The target is a MarR-type helix-turn-helix domain from an alphaproteobacterium; proteins of this family are typically DNA-binding transcriptional regulators. The binder is a nanobody, a single antibody domain that reaches its target through three loops, CDR1, CDR2 and CDR3. No binding has been measured for anything described here: the structures and the outcomes alike are computed.

Target sequence: MAKNVLPTISFAGLTELLGYQIRQAQTASFRDLAGPFRKLGITPGEFSLLTIIDANMDIRQLDLVRIYGLDKSTLSVAVNRLSDRGMIRRRRLPQDRRNQGLSLTDAGQDLLQTATRIVNDQEDRMKMVISPQELDVLMGALRRIAATLRER

Starting nanobody: QVQLQESGGGLVQAGGSLRLSCAASGRTSRLRLVGWFRQAPGKEREFVATVHLLLRPIVYADFVKGRFTLSRDNAKNMVYLQMNSLKPEDTAVYYCGAALNAYSFTDLDIYNYWGQGTQVTVSS

Computed backbone of the complex, before any changes:
Amino acid sequence: MAKNVLPTISFAGLTELLGYQIRQAQTASFRDLAGPFRKLGITPGEFSLLTIIDANMDIRQLDLVRIYGLDKSTLSVAVNRLSDRGMIRRRRLPQDRRNQGLSLTDAGQDLLQTATRIVNDQEDRMKMVISPQELDVLMGALRRIAATLRER
Amino acid sequence: QVQLQESGGGLVQAGGSLRLSCAASGRTSRLRLVGWFRQAPGKEREFVATVHLLLRPIVYADFVKGRFTLSRDNAKNMVYLQMNSLKPEDTAVYYCGAALNAYSFTDLDIYNYWGQGTQVTVSS
Repeated sequence: MAKNVLPTISFAGLTELLGYQIRQAQTASFRDLAGPFRKLGITPGEFSLLTIIDANMDIRQLDLVRIYGLDKSTLSVAVNRLSDRGMIRRRRLPQDRRNQGLSLTDAGQDLLQTATRIVNDQEDRMKMVISPQELDVLMGALRRIAATLRER
Repeated sequence: QVQLQESGGGLVQAGGSLRLSCAASGRTSRLRLVGWFRQAPGKEREFVATVHLLLRPIVYADFVKGRFTLSRDNAKNMVYLQMNSLKPEDTAVYYCGAALNAYSFTDLDIYNYWGQGTQVTVSS
């Protein structure tokens, strides 16, 4: 019985691009979070949003657009969804009556705590294949790349 | 709503080691940061080391680089500061501080709760 020979696929040097490797790692991370986060009814982007609001009580949605990097309509949908679930509350700001400040409710803080355990489990698994020295160098490099590209 | 109790201070010779402990009790589930600050006589309280209780990064002041290690025992609500290679200039009252948000790891004004302090004295 003859065996079929499958074609070898060439990546033509694509695997040597920094952008390719960054995208591959990010995609793998989000896929790994997808199942557990679906059970919580959030996305990785919504986890980041909860984390930022938790650290920045009464942050305005305008400020989040600048920091978070999503388009305004995508951010608004996420904020509204979390607010409708009772995870975020809106509050009138004395200094800016046109914009409301965002903060987490008690339920939002509990959701963030649960989601953070999932993220920490993934962080632990990723760090098992990276030395502490490699991690420090990698974090510095990624931060510099992001800052350089964001300025343009 | 949160009580912090430091322990582990004392007198030690230069080059020696001490391990400080901070026990947190009360309504601790909303805490975001627990860390160590110190105050030498006649000086302002200064940042030493802090950990984020959910996300887990640890930040150290530049002057303690490599000599102090912060760790924690989540089951016991304990945070530890292992201090090695102690110098006379490390002599201070060491305070455990806790914060409800992580806006800044190092800014004293963010920290809502403080312990009574534990004296560390390093003799030459």

Numbering runs sequentially along each chain as shown, not by an antibody scheme.

The site is mostly helical. One stretch of the target runs from Phe47 through Thr51 and Asp54 to Ala55, with Asn56 in the loop just after it. The other runs from Asp106 through Gln109, Gln113, Thr116 and Asn120 to Glu123 and Asp124. The surface is rich in acids, with polar side chains between them and a few less polar spots.

In the starting model, the binder meets this surface with three arginines. Arg30 in CDR1 pairs with the target's Asp106 and Asp110 and hydrogen-bonds to Gln109. Arg32, also in CDR1, forms a salt bridge with Asp54. Arg56 in CDR2 pairs with Asp124 and hydrogen-bonds to Asn120. Between them, the binder's Leu54 lies against Gln113, while its backbone hydrogen-bonds to Asn120. CDR3 sits near Ala55 and Asn56. Each round below changes the baseline, meaning the best design so far.

## Round 1: R27D, R30Y and R56S

All three edits replace arginines. In the baseline, Arg27 in CDR1 has no lasting contact with the target. Arg30 holds Asp106, Asp110 and Gln109, and Arg56 holds Asn120 and Asp124.

The combination is predicted to be strongly deleterious, so the baseline stays as it is. The model no longer settles on a trustworthy binding pose, and no new contacts can be read from it. A likely reason is charge: the edits remove three positive side chains and add a negative one, facing a target surface full of acids. The round cannot say how much each edit contributes.

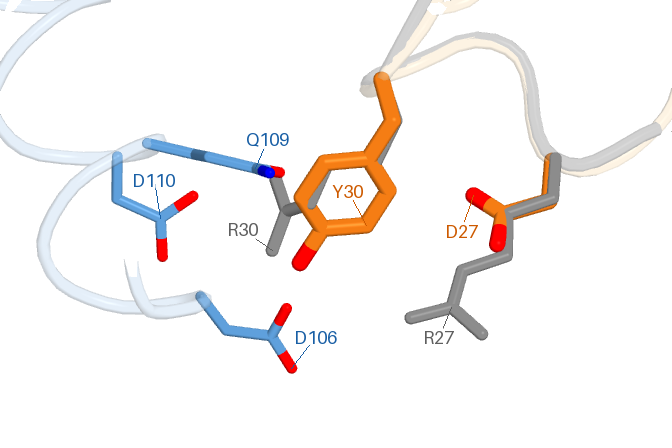
The edits R30Y and R27D laid onto the earlier design's pose, with the old side chains gray, the new ones orange, and the target's Asp106, Gln109 and Asp110 blue. These views use one predicted model apiece and draw its polar contacts as dashes; the discussion ignores those that don't recur across predictions.

## Round 2: S29T, R32Y and L54I

Ser29, in CDR1, only grazes the target's Gln113. Arg32 lies against Asp54 and forms a salt bridge with it. Leu54 covers Gln113 with its side chain and reaches Asn120 through its backbone. Two of these edits are modest changes of shape, while R32Y swaps a charged side chain for an aromatic one.

This set is predicted to be strongly deleterious, and the baseline is unchanged. Again there is no dependable pose to inspect. The loss of the positive charge opposite Asp54 is a plausible cause, since tyrosine cannot replace that salt bridge, but the three edits are not separated.

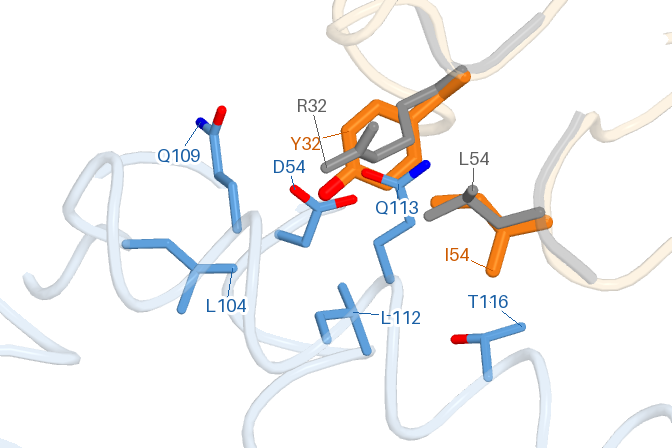
The edits R32Y and L54I laid onto the earlier design's pose, near the target's Asp54, Gln109, Gln113 and Thr116.

## Round 3: S29L, R30I and L55N

Here Ser29 and Arg30 in CDR1 both become greasy, while Leu55 in CDR2 becomes polar. Ser29 has its slight contact with Gln113, and Arg30 its salt bridges to Asp106 and Asp110 and its hydrogen bond to Gln109. Leu55 lightly brushes the target's Phe47, Thr51, Thr116 and Asn120.

The prediction is strongly deleterious, and the baseline carries on without these edits. The modelled complex is too uncertain to show what the new residues touch. Isoleucine can neither pair with acids nor hydrogen-bond to Gln109 through its side chain, which probably hurts at position 30. Whether L55N adds to the damage is unknown.

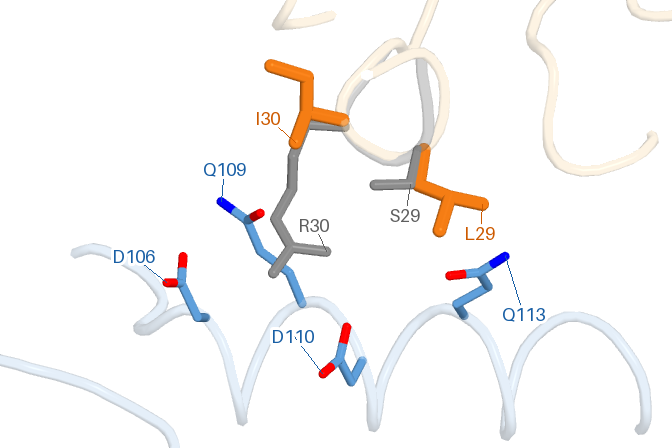
The edits R30I and S29L laid onto the earlier design's pose, with the target's Asp106, Gln109, Asp110 and Gln113.

## Round 4: L54A, R56K and N101D

L54A trims the side chain that rests against Gln113. R56K keeps a positive charge where Arg56 meets Asn120 and Asp124. N101D puts an acid in CDR3, where Asn101 lightly touches the target's Asp54 and Ala55.

Together they are predicted to be strongly deleterious, and none is carried forward. The model offers no reliable placement for the altered residues. One likely problem is the new negative charge at position 101, close to the target's own Asp54, although the smaller Ala54 and the lysine may matter as well.

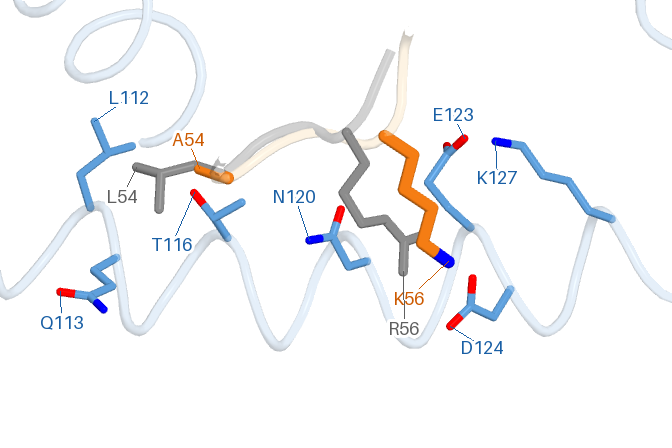
The edits R56K and L54A laid onto the earlier design's pose, around the target's Gln113, Thr116, Asn120 and Asp124.

## Round 5: R30K, R56H and A102F

Position 30 keeps its positive charge in this round, as lysine. Arg30 is the residue that engages Asp106, Asp110 and Gln109. Arg56, which holds Asn120 and Asp124, becomes histidine, and Ala102, a small CDR3 residue just touching Ala55, becomes the much larger phenylalanine.

The outcome is predicted to be strongly deleterious, so the baseline remains. No pose emerges with enough confidence to assign contacts. Keeping a positive charge at position 30 is evidently not enough to rescue this combination. The bulk of Phe102 may be part of the trouble, but the edits come as a set.

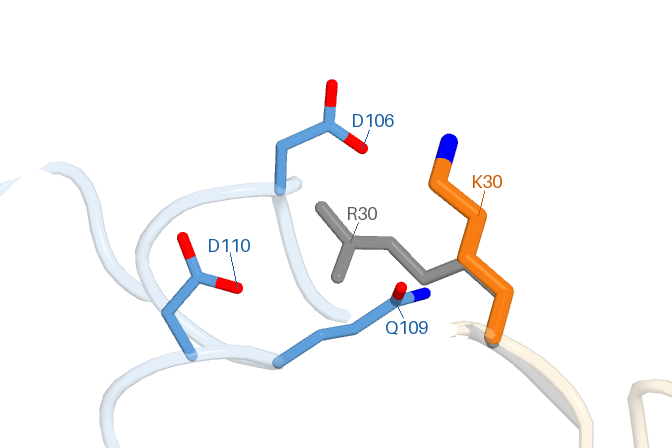
The edit R30K laid onto the earlier design's pose, beside the target's Asp106, Gln109 and Asp110.

## Round 6: A102L and Y103W

Both edits fall in CDR3 and both enlarge a side chain. Ala102 makes only slight contact with the target's Ala55, while Tyr103 lies against Asn56.

The pair is predicted to be strongly deleterious, and the baseline does not change. The model gives no firm position for either new residue. Extra bulk where CDR3 approaches the target is a reasonable suspect, though the round does not show which of the two edits is responsible.

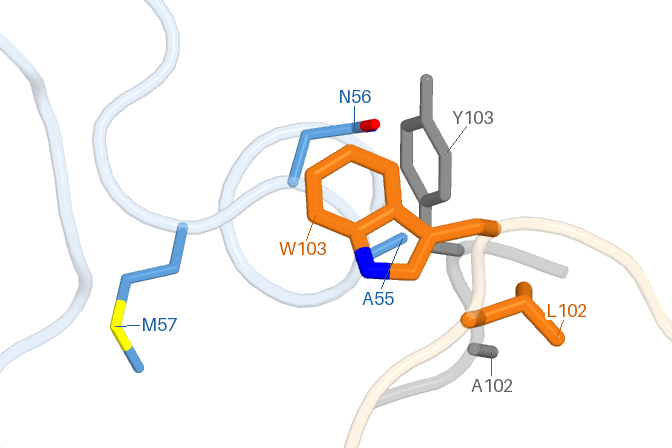
The edits Y103W and A102L near the target's Ala55, Asn56 and Met57.

## Round 7: N101S and F105Y

Asn101 grazes Asp54 and Ala55 without a defined hydrogen bond. Phe105, further along CDR3, has no lasting contact with the target. N101S shortens a polar side chain, and F105Y adds a hydroxyl group to an aromatic ring.

This pair is predicted to be beneficial, and both edits enter the baseline. Ser101 now hydrogen-bonds through its side chain to the backbone of Ala55, whereas Tyr105 still makes no steady contact. The small polar serine probably suits this spot, but F105Y could contribute in ways the contacts do not show.

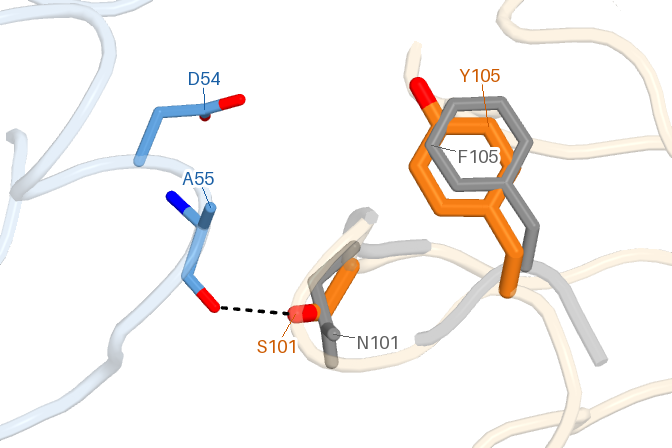
The edits N101S and F105Y, with the target's Asp54 and Ala55.

## Round 8: S29E and L54Y

Ser29 still only brushes Gln113. Leu54 now lies against both Gln113 and Thr116, and its backbone keeps the hydrogen bond to Asn120. The edits put an acid at position 29 and a large aromatic ring at position 54.

The prediction is strongly deleterious, and the round 7 design remains the baseline. Neither new side chain can be placed with confidence. Tyrosine is bulkier than leucine and may not fit in the same space, but S29E changes at the same time, so the cause stays open.

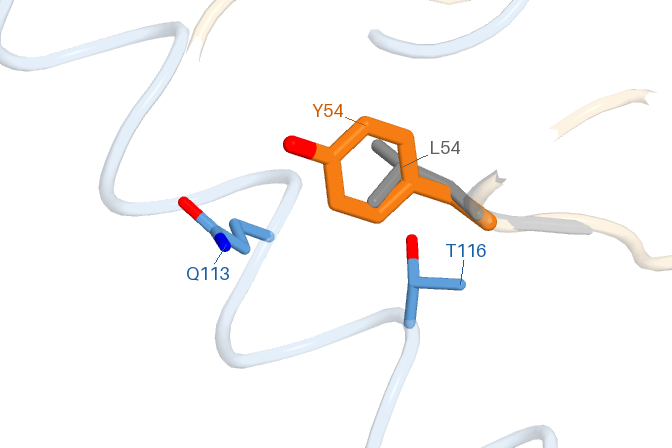
The edit L54Y laid onto the earlier design's pose, with the target's Gln113 and Thr116.

## Round 9: Y103K

This is a single edit. In the baseline, Tyr103 rests against Asn56, and its backbone hydrogen-bonds to the backbone of Ala55. Lysine replaces the aromatic ring with a flexible, positively charged chain.

Y103K is predicted to be beneficial and joins the baseline. Curiously, the visible contacts get thinner: Lys103 only skims Ala55 and Asn56, and the backbone hydrogen bond is no longer seen. The contacts therefore do not explain the gain. They do suggest that the tyrosine's contacts are dispensable here.

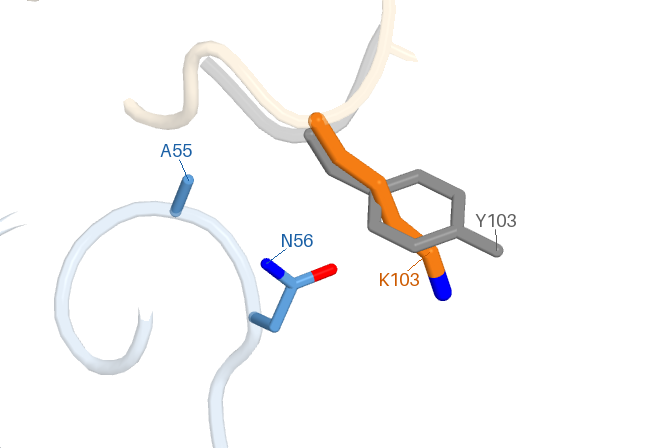
The edit Y103K beside the target's Ala55 and Asn56.

## Round 10: R30Q, L54Y and R56Y

Arg30 still bridges to Asp106 and Asp110 and bonds to Gln109. Leu54 keeps its backbone hydrogen bond to Asn120. Arg56 lies against Asn120 and pairs with Asp124, though it also sits near the target's Lys127, a like charge. The edits make position 30 neutral but polar, and positions 54 and 56 aromatic.

The set is predicted to be strongly deleterious, leaving the baseline untouched. The interface is not modelled with confidence. Losing two positive charges opposite the target's acids is the simplest explanation, with L54Y as a possible further burden.

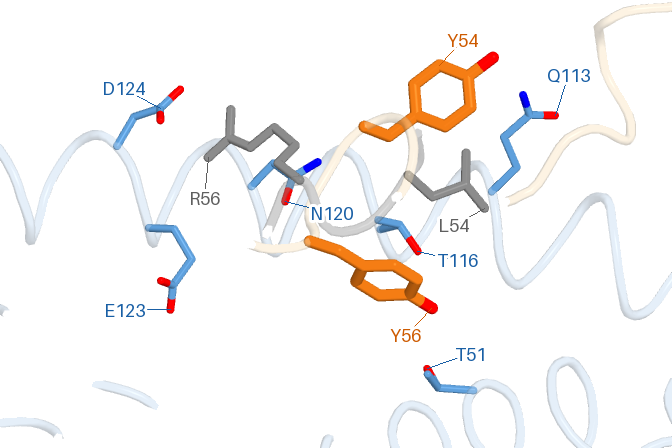
The edits R56Y and L54Y laid onto the earlier design's pose, around the target's Gln113, Thr116, Asn120 and Asp124.

## Round 11: S29M, R56S and A102P

Ser29 has no steady contact in the current baseline. Arg56 has its place against Asn120 and its salt bridge to Asp124, and Ala102 sits lightly by Ala55. Methionine, serine and proline take their places.

The combination is predicted to be strongly deleterious and is not kept. What the new residues would touch remains unclear. Serine is short and uncharged, so it cannot replace the salt bridge to Asp124, which probably counts against it. Proline in CDR3 could also matter, and the round does not separate the two.

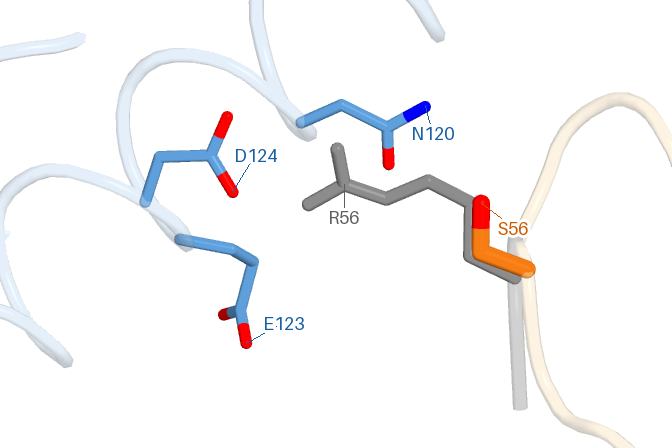
The edit R56S, with the target's Asn120, Glu123 and Asp124.

## Round 12: V34M, P57I and L108S

These edits sit in CDR1, CDR2 and CDR3 respectively, and none of the original residues has a steady contact with the target. Any effect would have to be indirect.

The trio is predicted to be beneficial, and all three edits are carried forward. The new residues do not touch the target steadily either. Elsewhere, Leu54 regains contact with Thr116, and Arg56 no longer sits close to Lys127. A subtle shift of the loops could account for this, but the contacts do not settle it or show which edit matters.

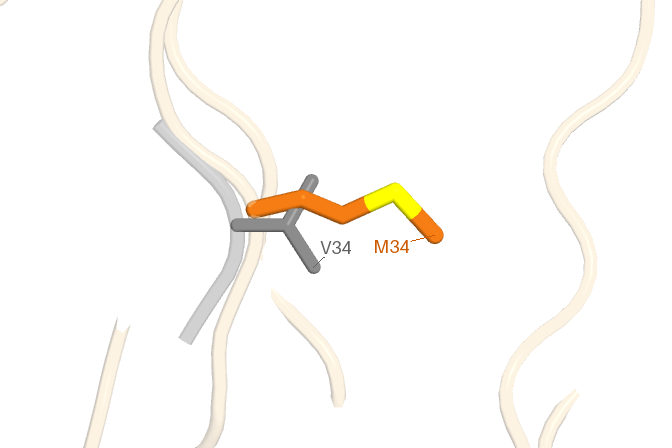
The edit V34M, with no target residue close enough to be drawn.

## Round 13: A102Y

Ala102 is tested alone this time. It makes only a light contact with Ala55, and tyrosine would add a large aromatic side chain at that point in CDR3.

A102Y is predicted to be strongly deleterious, and the baseline keeps its alanine. The model loses a trustworthy pose, so no replacement contacts can be described. With no other edit to blame, the likely reason is size: there seems to be little room for a large side chain here.

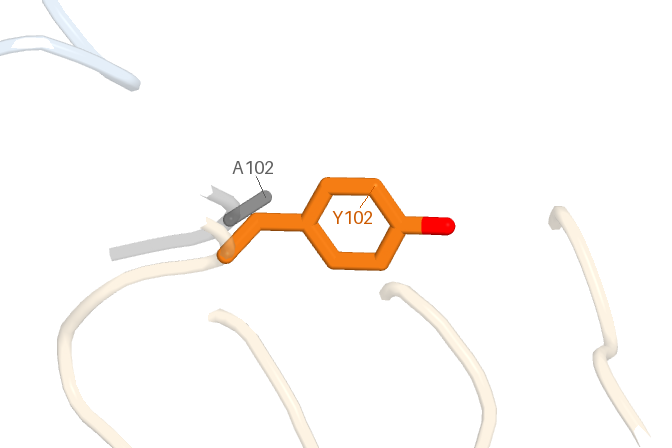
The edit A102Y, with no target residue close enough to be drawn.

## Round 14: L54D

This is another single edit. Leu54 rests against the target's Thr116, and its backbone hydrogen-bonds to Asn120. Aspartate is close to leucine in size but carries a negative charge.

L54D is predicted to be strongly deleterious, so Leu54 stays. The backbone hydrogen bond to Asn120 survives, but the side chain's contact with Thr116 disappears. That points to the side chain as the problem: a charged group is probably a poor substitute for a greasy one at this spot.

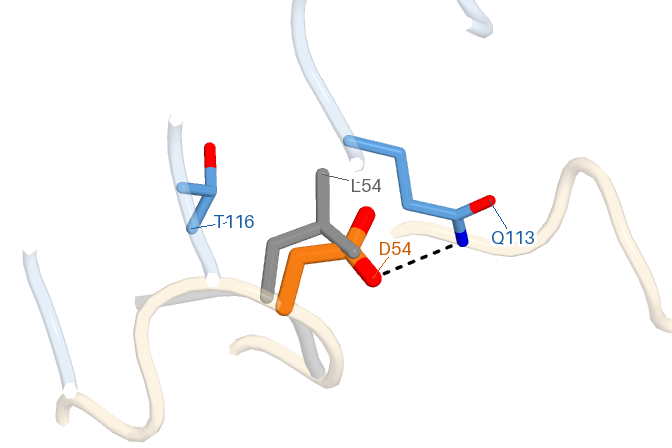
The edit L54D near the target's Gln113 and Thr116.

## Round 15: S101G and K103P

Ser101 hydrogen-bonds through its side chain to the backbone of Ala55, and Lys103 lightly touches Ala55 and Asn56. Glycine removes the first side chain altogether, and proline stiffens the chain at the second position.

The pair is predicted to be deleterious, and the baseline stands. Gly101 only skims Asp54 and Ala55, and Pro103 touches Ala55 and Asn56 as lightly as lysine did. The backbone of Ala102 gains a hydrogen bond to that of Ala55, but Leu54 loses its contact with Thr116. The missing serine hydrogen bond is a likely factor, though K103P cannot be cleared.

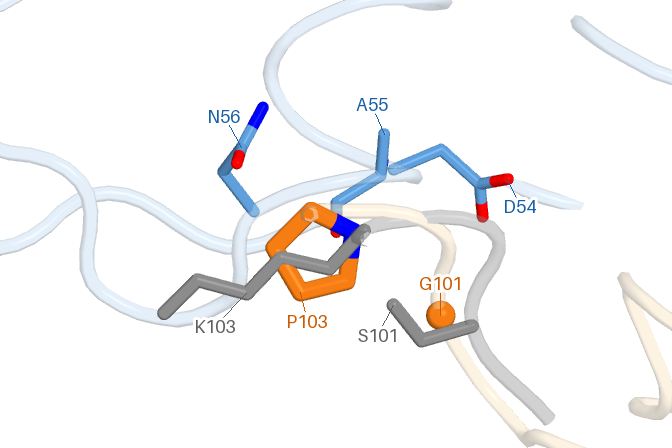
The edits S101G and K103P, with the target's Asp54, Ala55 and Asn56.

## The final design and what this target wants

The overall best is the design reached in round 12, carrying N101S, F105Y, Y103K, V34M, P57I and L108S. It is predicted to be a large improvement on the starting nanobody, with moderate confidence in its modelled interface.

Final nanobody: QVQLQESGGGLVQAGGSLRLSCAASGRTSRLRLMGWFRQAPGKEREFVATVHLLLRIIVYADFVKGRFTLSRDNAKNMVYLQMNSLKPEDTAVYYCGAALSAKSYTDSDIYNYWGQGTQVTVSS

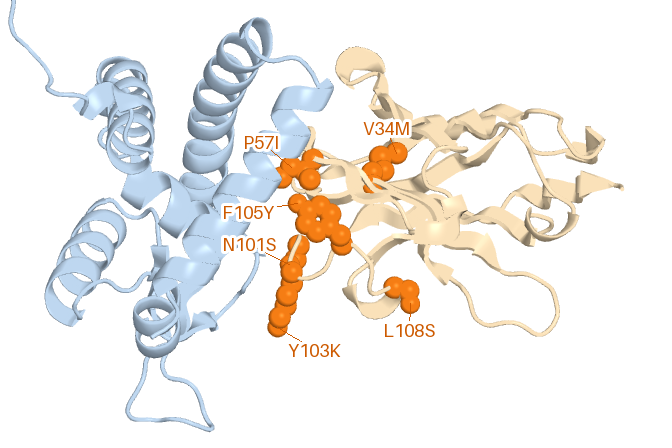
The whole final complex, with the target pale blue, the binder pale orange, and the side chains that differ from the start shown as orange spheres.

The predictions favor keeping the arginines in CDR1 and CDR2. In the final model, Arg30 meets Gln109, Arg32 pairs with Asp54, and Arg56 pairs with Asp124 and bonds to the backbone of Asn120. Every set that replaces one of them is predicted to fail badly, including those with lysine at 30 or 56. Since those edits always come in company, the case for arginine itself is strong but not isolated.

At position 54, the predictions favor leucine, which offers a greasy side chain to Thr116. Aspartate fails there on its own; alanine, isoleucine and tyrosine fail only in combinations. Position 102 should stay small: tyrosine alone is strongly disfavored, and sets with phenylalanine, leucine or proline fare no better.

At position 101, a short polar side chain looks best, with serine reaching the backbone of Ala55. Aspartate and glycine both appear in losing sets. Position 103 favors lysine over tyrosine, for reasons the contacts leave open. Residues away from the interface also deserve attention, because V34M, P57I and L108S help as a group without touching the target. What to avoid, above all, is giving up positive charge opposite the target's acids, placing an acid at position 54, or crowding CDR3 at position 102.